The target was a bacterial DUF771 domain-containing protein, or possibly one domain of it. Its site ran from an extended amino-terminal segment through an exposed β-strand to neighbouring helices.

Target sequence: MSQTIEINTPLQILIPSHLKVVEIEEYESLKKKDLMGKTWTMENLKDQLKTTDEDWIKEKILYPNRDILDVRNGGFVRYSKGKGNPWKFNALEMAKYLQDNWADIMSD

Starting minibinder, 77 residues: SLNIQLVIIADRKDPFKKMTKKELKEAREVAKQFIKLFKLIIKEAKKQGLPKPRFKVIIPKGRSYFDGKGEEVYDVN

The two are predicted to dock like this:
Amino acid sequence: MSQTIEINTPLQILIPSHLKVVEIEEYESLKKKDLMGKTWTMENLKDQLKTTDEDWIKEKILYPNRDILDVRNGGFVRYSKGKGNPWKFNALEMAKYLQDNWADIMSD
Amino acid sequence: SLNIQLVIIADRKDPFKKMTKKELKEAREVAKQFIKLFKLIIKEAKKQGLPKPRFKVIIPKGRSYFDGKGEEVYDVN
Repeated sequence: MSQTIEINTPLQILIPSHLKVVEIEEYESLKKKDLMGKTWTMENLKDQLKTTDEDWIKEKILYPNRDILDVRNGGFVRYSKGKGNPWKFNALEMAKYLQDNWADIMSD
Repeated sequence: SLNIQLVIIADRKDPFKKMTKKELKEAREVAKQFIKLFKLIIKEAKKQGLPKPRFKVIIPKGRSYFDGKGEEVYDVN
């Protein structure tokens, strides 16, 4: 059941006290907690996509996928109706959507 | 077979706050130490006729969760 590899050499790894090492599963849980219950604005989304081009985001991602993304259709995006009615995104769900669809989003 | 992915983060309330240049340099040194250890483990696995383990060390560089450029990756083959 367990795999064991024996090392006969004394080994030490120095980890400064202000750093720590975690397994990937714990790190993913920390990311989820960092995003849980948070709302992104369009500025957050621009920062995550490394772009200032809001029109690209709308035309590539938001308008074509409104049938699944709009909160009125059971999604996680509040579509803007104009000035005074800003875009809002569920941060956790939007981050997952971007990750799952990265190739399509970045393709031409 | 053995597949271990490790992540080096700041040990503070907000581990996603961007590391300083000094902190990043120290994190890179920790990653290099792990890579040295992983190479020895891989060599012993081969010597013992065991399946090759897979190892990865990740250093995140802030809250860029998915663009691939918000982290450094150290991999051993």

The binder's first strand paired with the target's H18 to I24, its helix lay along the target's I5 to I15, and a loop reached toward the target's Q48 and W102. All structures and outcomes were computed, with each change's effect inferred from a predicted interface rather than measured.

## Step 1: The amino terminus

S1->T and L2->S altered binder residues near the target's Q3, which S1 grazed and L2 hydrogen-bonded through its backbone. Introduced together, they were predicted to be neutral for binding, and the starting design remained the current lead. Neither new residue held a steady contact, suggesting that this end contributed little.

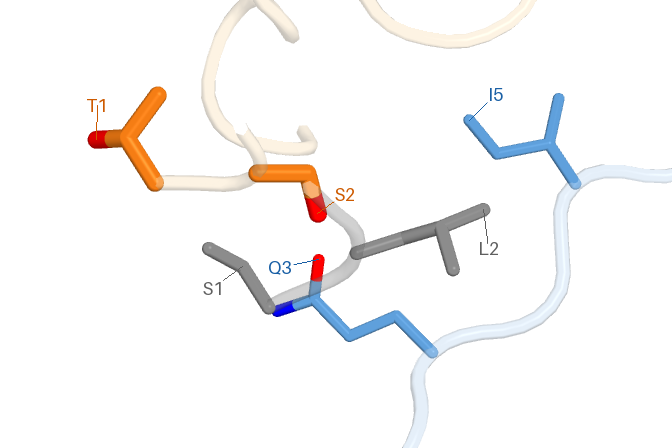
S1->T and L2->S near target Q3 and I5, with old side chains gray, new ones orange and target residues blue. Only one of the repeated predictions is pictured each time, with dashes for its possible hydrogen bonds; only those that persist from model to model count as bonds in the text.

## Step 2: Strand, helix and adjoining loop

I8->N, L37->Y, Q48->D and L50->N came together. Binder I8 had rested on target L19, L37 on L11 and I13, and L50 lightly on Q3 to I5, while binder Q48 bonded to the target's E6 backbone. With these changes, the target was expected to find the binder a far looser partner, and they were dropped. Y37 reached target I7, but D48 and N50 lost contact and the strand pairing shifted. Disturbed pairing may explain the loss, though no single change could be blamed.

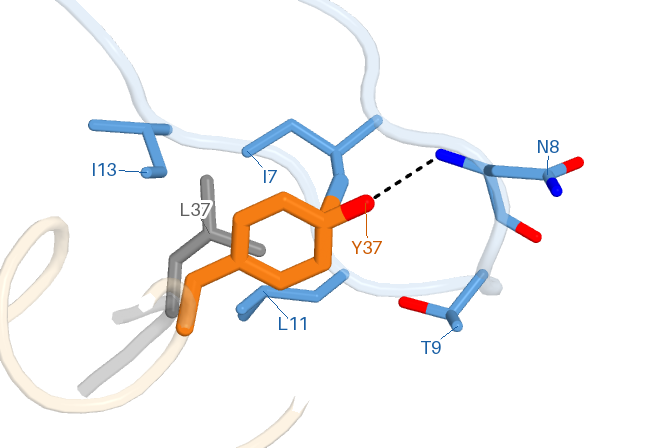
L37->Y beside target I7, L11 and I13.

## Step 3: Two helix positions

E26->T replaced a hydrogen-bond partner of target H18, and F34->P a ring lying against target I13 and V21. The changes hurt predicted binding and were discarded. T26 lost the bond, and P34 kept only I13. Proline may also have distorted the helix, whose contacts shifted nearby.

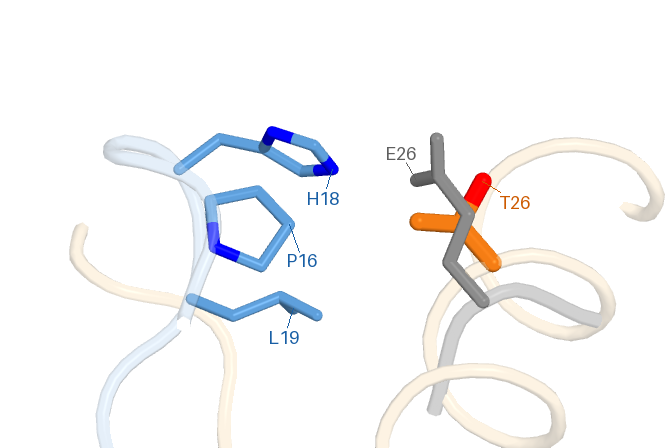
E26->T near target P16, H18 and L19.

## Step 4: Helix and second strand

Q33->R and P60->A were combined. Binder Q33 had touched target I13 and bonded to the L14 backbone, while P60 lay against target Y27. In the model, the pair left the binder holding the target about as tightly, and the current lead stood. Both nonpolar contacts survived, and the lost bond to L14 seemed dispensable.

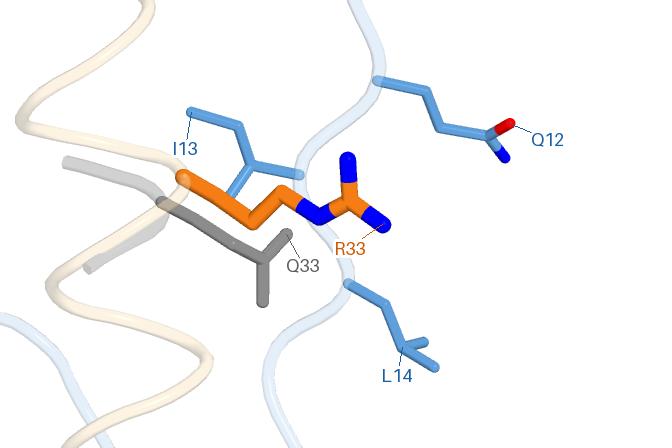
Q33->R beside target Q12, I13 and L14.

## Step 5: Four larger side chains

The changes were S1->L, D11->Y, L40->Y and I58->W. Binder D11 had paired with the backbone of target H18, L40 touched target L11, and S1 and I58 skimmed target Q3 and I24, respectively. The variant was predicted to be strongly affinity-lowering and was set aside. The model could not place it reliably, so contacts offered no explanation.

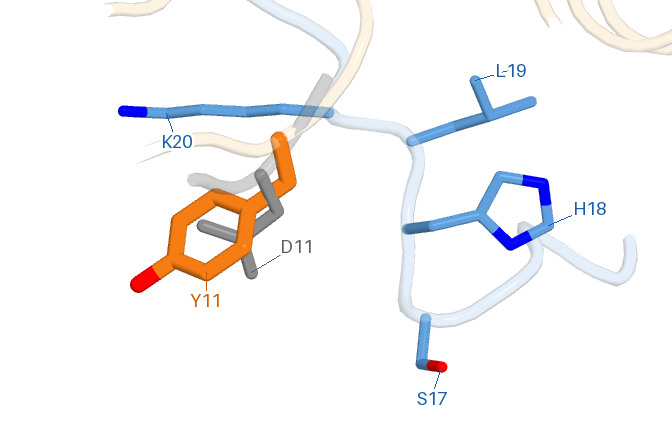
D11->Y with target S17, H18, L19 and K20.

## Step 6: The aromatic loop

Y65->L and F66->S removed two binder rings, the first against target K31, L35 and Q48, the second against target Q48, L49, L98 and W102. What they did, in essence, was leave predicted binding as it was, so neither was kept. Both new residues hydrogen-bonded to target Q48, and S66 still touched L49 and W102. The new bonds perhaps offset the lost aromatic surface.

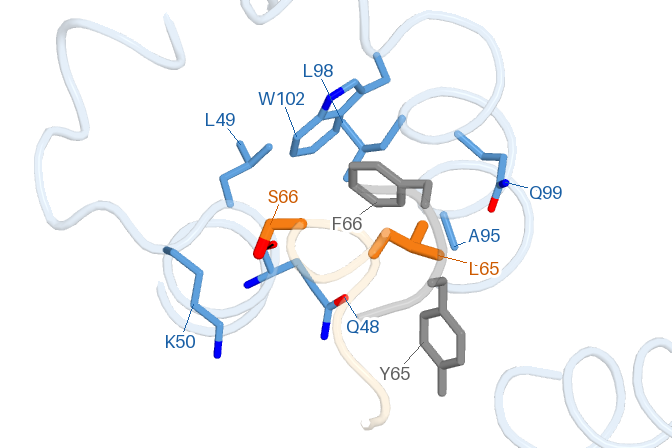
Y65->L and F66->S near target Q48, L49 and W102, with the old binder laid onto the new pose.

## Step 7: Position 9

I9->M altered a binder strand residue that paired with target K20 and touched V22 and Y27. Introduced alone, it was computed to be neutral and was not adopted here. Methionine kept the backbone bond and traded target V22 for L30, apparently an even exchange.

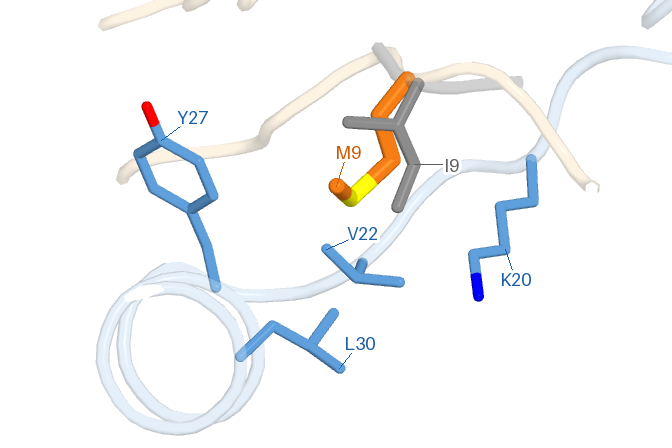
I9->M among target K20, V22, Y27 and L30.

## Step 8: Position 6

L6->I reshaped a binder side chain resting on target V21 and E23. The target was expected to find this an essentially unchanged partner, and the current lead stood. Isoleucine retained V21 alone, suggesting that the E23 contact mattered little.

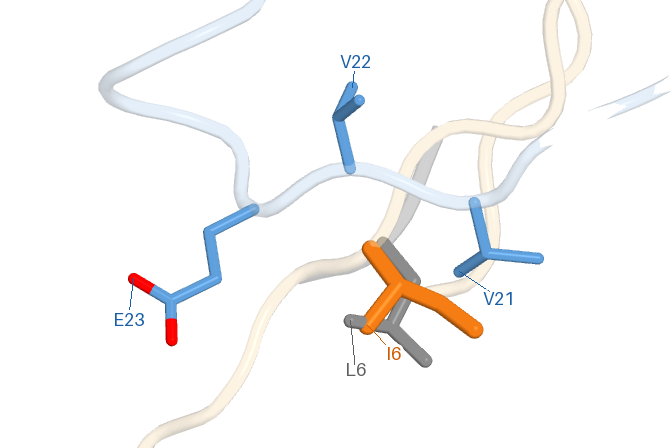
L6->I beside target V21, V22 and E23.

## Step 9: A charge at position 8

I8->R put a charge where the binder had touched target L19. The change badly hurt predicted binding and was rejected. The strand slipped out of register, with R8 now pairing with target V22 and forming a salt bridge to E28, close to the like-charged K31. A nonpolar side chain here probably helped hold the original alignment.

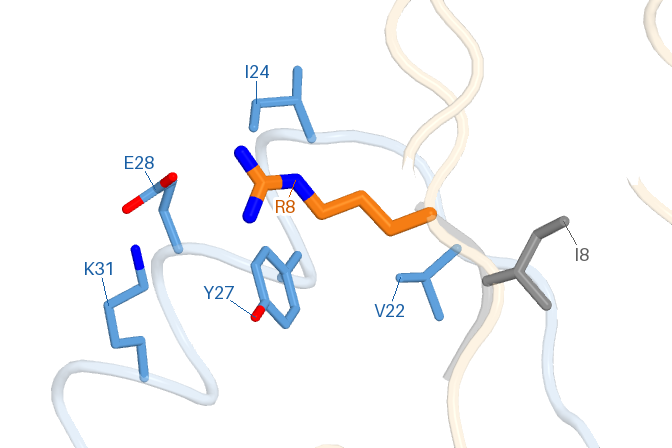
I8->R near target V22, Y27, E28 and K31, with the old binder laid onto the new pose.

## Step 10: Both strands and the loop

A10->P, P60->Q, D67->P and K69->V came together. Binder A10 had brushed target H18 and L19, P60 lay on Y27, D67 grazed K50, and K69 had no steady partner. In the model, the set left the binder holding the target more tightly, and it became the current lead. Q60 added a hydrogen bond to target Y27, V69 met K50, and binder S64 engaged target Q48. The prolines may have stiffened the backbone, but no change could be credited alone.

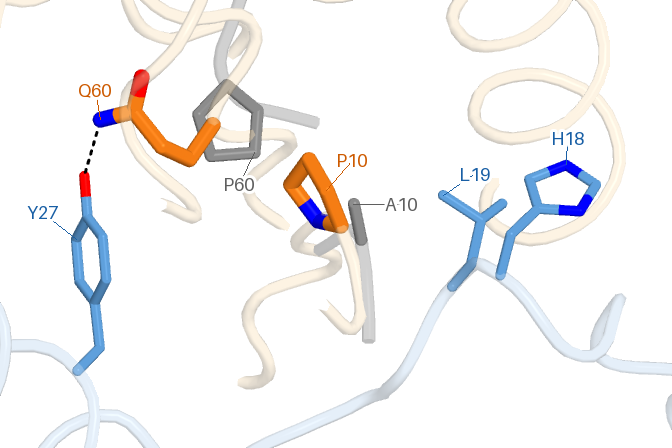
A10->P and P60->Q with target H18, L19 and Y27.

## Step 11: Positions 9 and 54

I9->M returned, alongside R54->K. Binder I9 had contacted target K20, V22 and Y27, while R54 had no steady contact. The variant was predicted to be affinity-enhancing, and both changes were carried forward. M9 again reached target L30, K54 stayed off the interface, and binder F66 picked up target W40. Since I9->M had been neutral earlier, the gain may have depended on K54 or the new background.

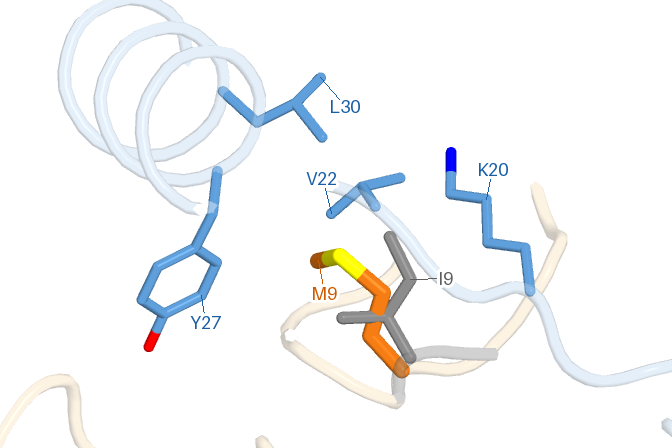
I9->M against target K20, V22, Y27 and L30.

## Step 12: An amide at position 8

I8->Q replaced a binder residue that now only skimmed target L19, K20 and V21. What it did was sharply reduce predicted binding, and isoleucine stayed. Glutamine made the same faint contacts, so these did not explain the loss. As every polar replacement here had fared badly, I8 may have supported the binder's own hydrophobic packing.

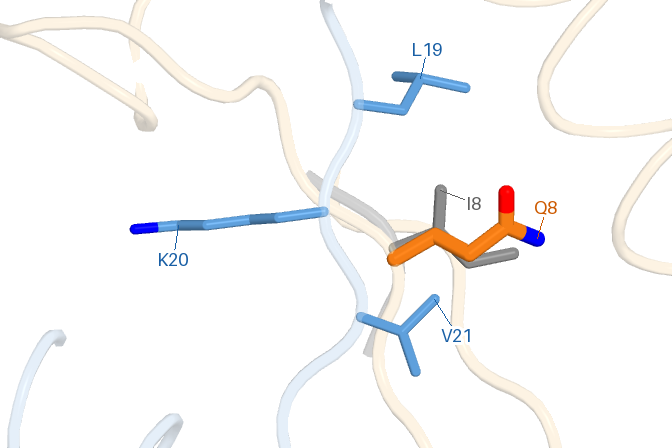
I8->Q near target L19, K20 and V21.

## Step 13: Positions 65 and 66

Y65->E and F66->Y revisited the loop. Binder Y65 had hydrogen-bonded to target D34 and Q48, and F66 nestled among target W40, L98 and W102. Introduced together, they were a major predicted setback and were dropped. Both moved to target K50, where E65 formed a salt bridge, and binder R63 and S64 lost their bonds to target Q48. Given step 6, displacement of the loop seemed a likelier cause than loss of a ring.

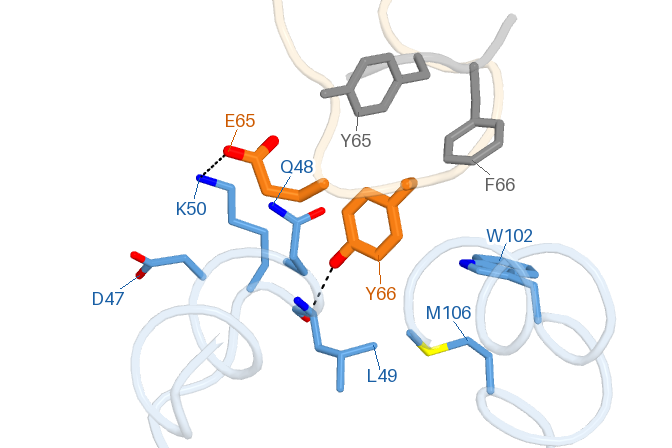
Y65->E and F66->Y near target Q48, K50 and W102, with the old binder laid onto the new pose.

## Step 14: Strand, helix and position 50

The changes were M9->W, A27->L, E44->D and L50->R. Binder M9 had touched target K20, Y27 and L30, A27 grazed L19, E44 lay along I5 and I7, and L50 met I5. The target was expected to find this a much looser partner, and the current lead stood. W9 and L27 added packing, but D44 and R50 lost hold of the target's amino-terminal segment, which may have outweighed it.

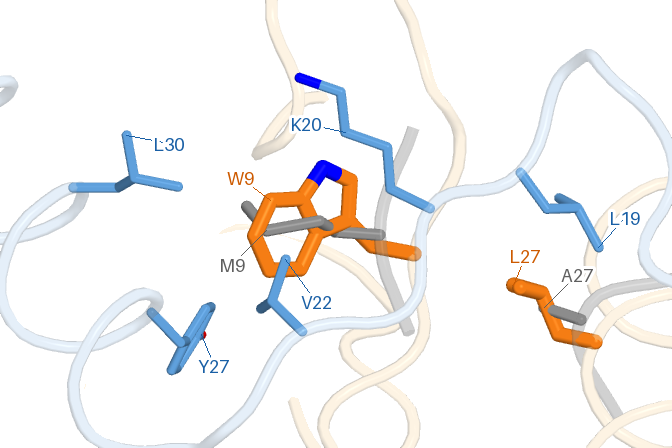
M9->W and A27->L among target L19, V22, Y27 and L30.

## Step 15: Position 26

E26->N shortened and uncharged the binder's hydrogen-bond partner for target H18. The change was neutral for predicted binding and was not kept. Asparagine preserved the bond, so a negative charge appeared unnecessary.

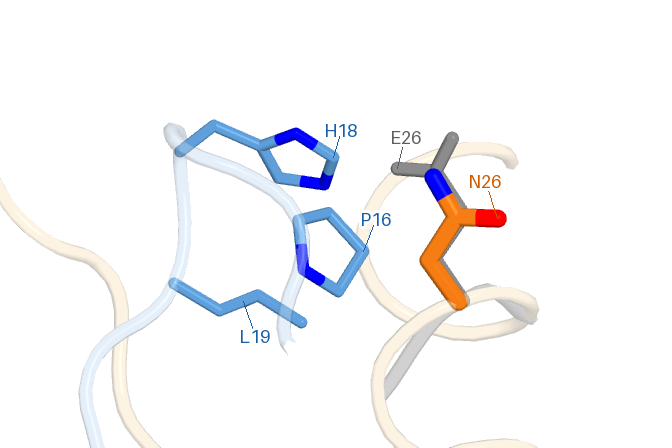
E26->N beside target P16, H18 and L19.

## Step 16: Position 70

G70->D altered a binder loop residue with no steady target contact. In the model, it left the binder holding the target more tightly, giving a new current lead. D70 made no steady contact either, but binder R63 switched its salt bridge from target D47 to D34, and F66 gained target L49 and I105. Replacing a flexible glycine may have settled the loop.

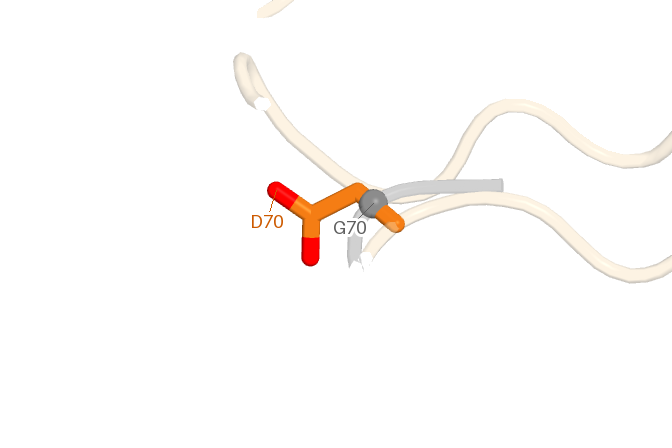
G70->D, with no target residue close enough to be drawn.

## Step 17: Position 60

Q60->K replaced a binder residue that both touched and hydrogen-bonded to target Y27. The variant was predicted to be affinity-preserving, and glutamine stayed. Lysine kept the packing without the bond, which therefore seemed to add little.

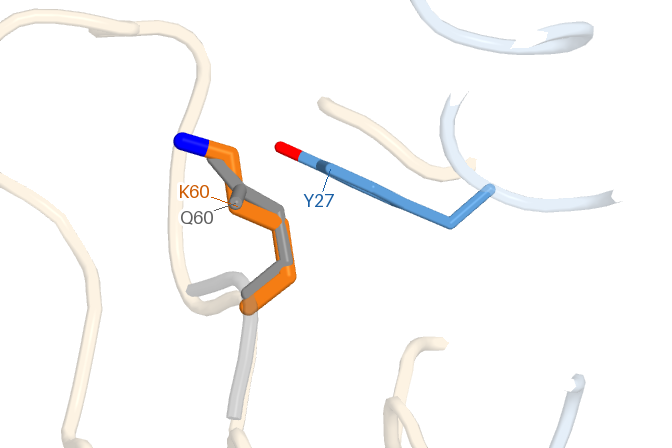
Q60->K beside target Y27.

## Step 18: Positions 11 and 66

D11->N and F66->A came together. Binder D11 had paired with target H18, and F66 lay among target L49, L98, W102, I105 and M106. What the pair did was reduce predicted binding, so neither was kept. N11 retained its contacts and added a bond to the target's S17 backbone, whereas A66 kept only W102. Lost packing, without the compensating bonds serine had made, was a plausible but unisolated cause.

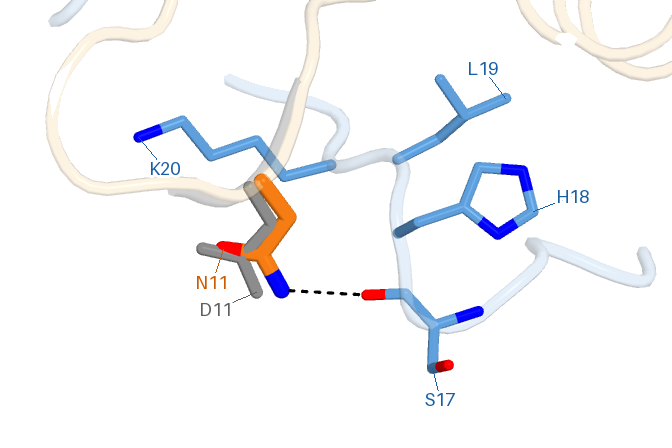
D11->N with target S17, H18, L19 and K20.

## What the predictions favored

The best design came from step 16 and carried I9->M, A10->P, R54->K, P60->Q, D67->P, K69->V and G70->D. Its interface was confidently modelled, and its predicted binding was far better than the starting design's.

Final sequence: SLNIQLVIMPDRKDPFKKMTKKELKEAREVAKQFIKLFKLIIKEAKKQGLPKPKFKVIIQKGRSYFPGVDEEVYDVN

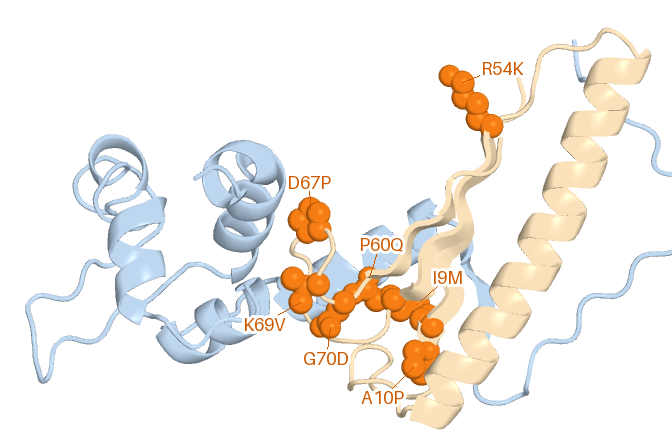
The final complex, with the target pale blue, the binder pale orange and side chains differing from the start as orange spheres.

The predictions favored a binder strand paired in register with the target's H18 to I24 through positions 5, 7, 9 and 11, with isoleucine at 8 and nonpolar residues at 6 and 9. Binder F16 and position 60 covered target Y27. Along the helix, the favored design kept nonpolar residues at 30, 34, 37 and 41 and a long side chain at 44 against the target's amino-terminal segment, with a hydrogen-bond partner for target H18 at 26.

In the loop, the predictions favored bonds from binder 63 to 65 to target Q48, phenylalanine at 66 beside target W102, and aspartate over glycine at 70. They disfavored polar residues at 8, and combinations that put proline in the helix, polar residues at 50, or the loop out of reach of target Q48. New salt bridges did not make up for a displaced strand or loop.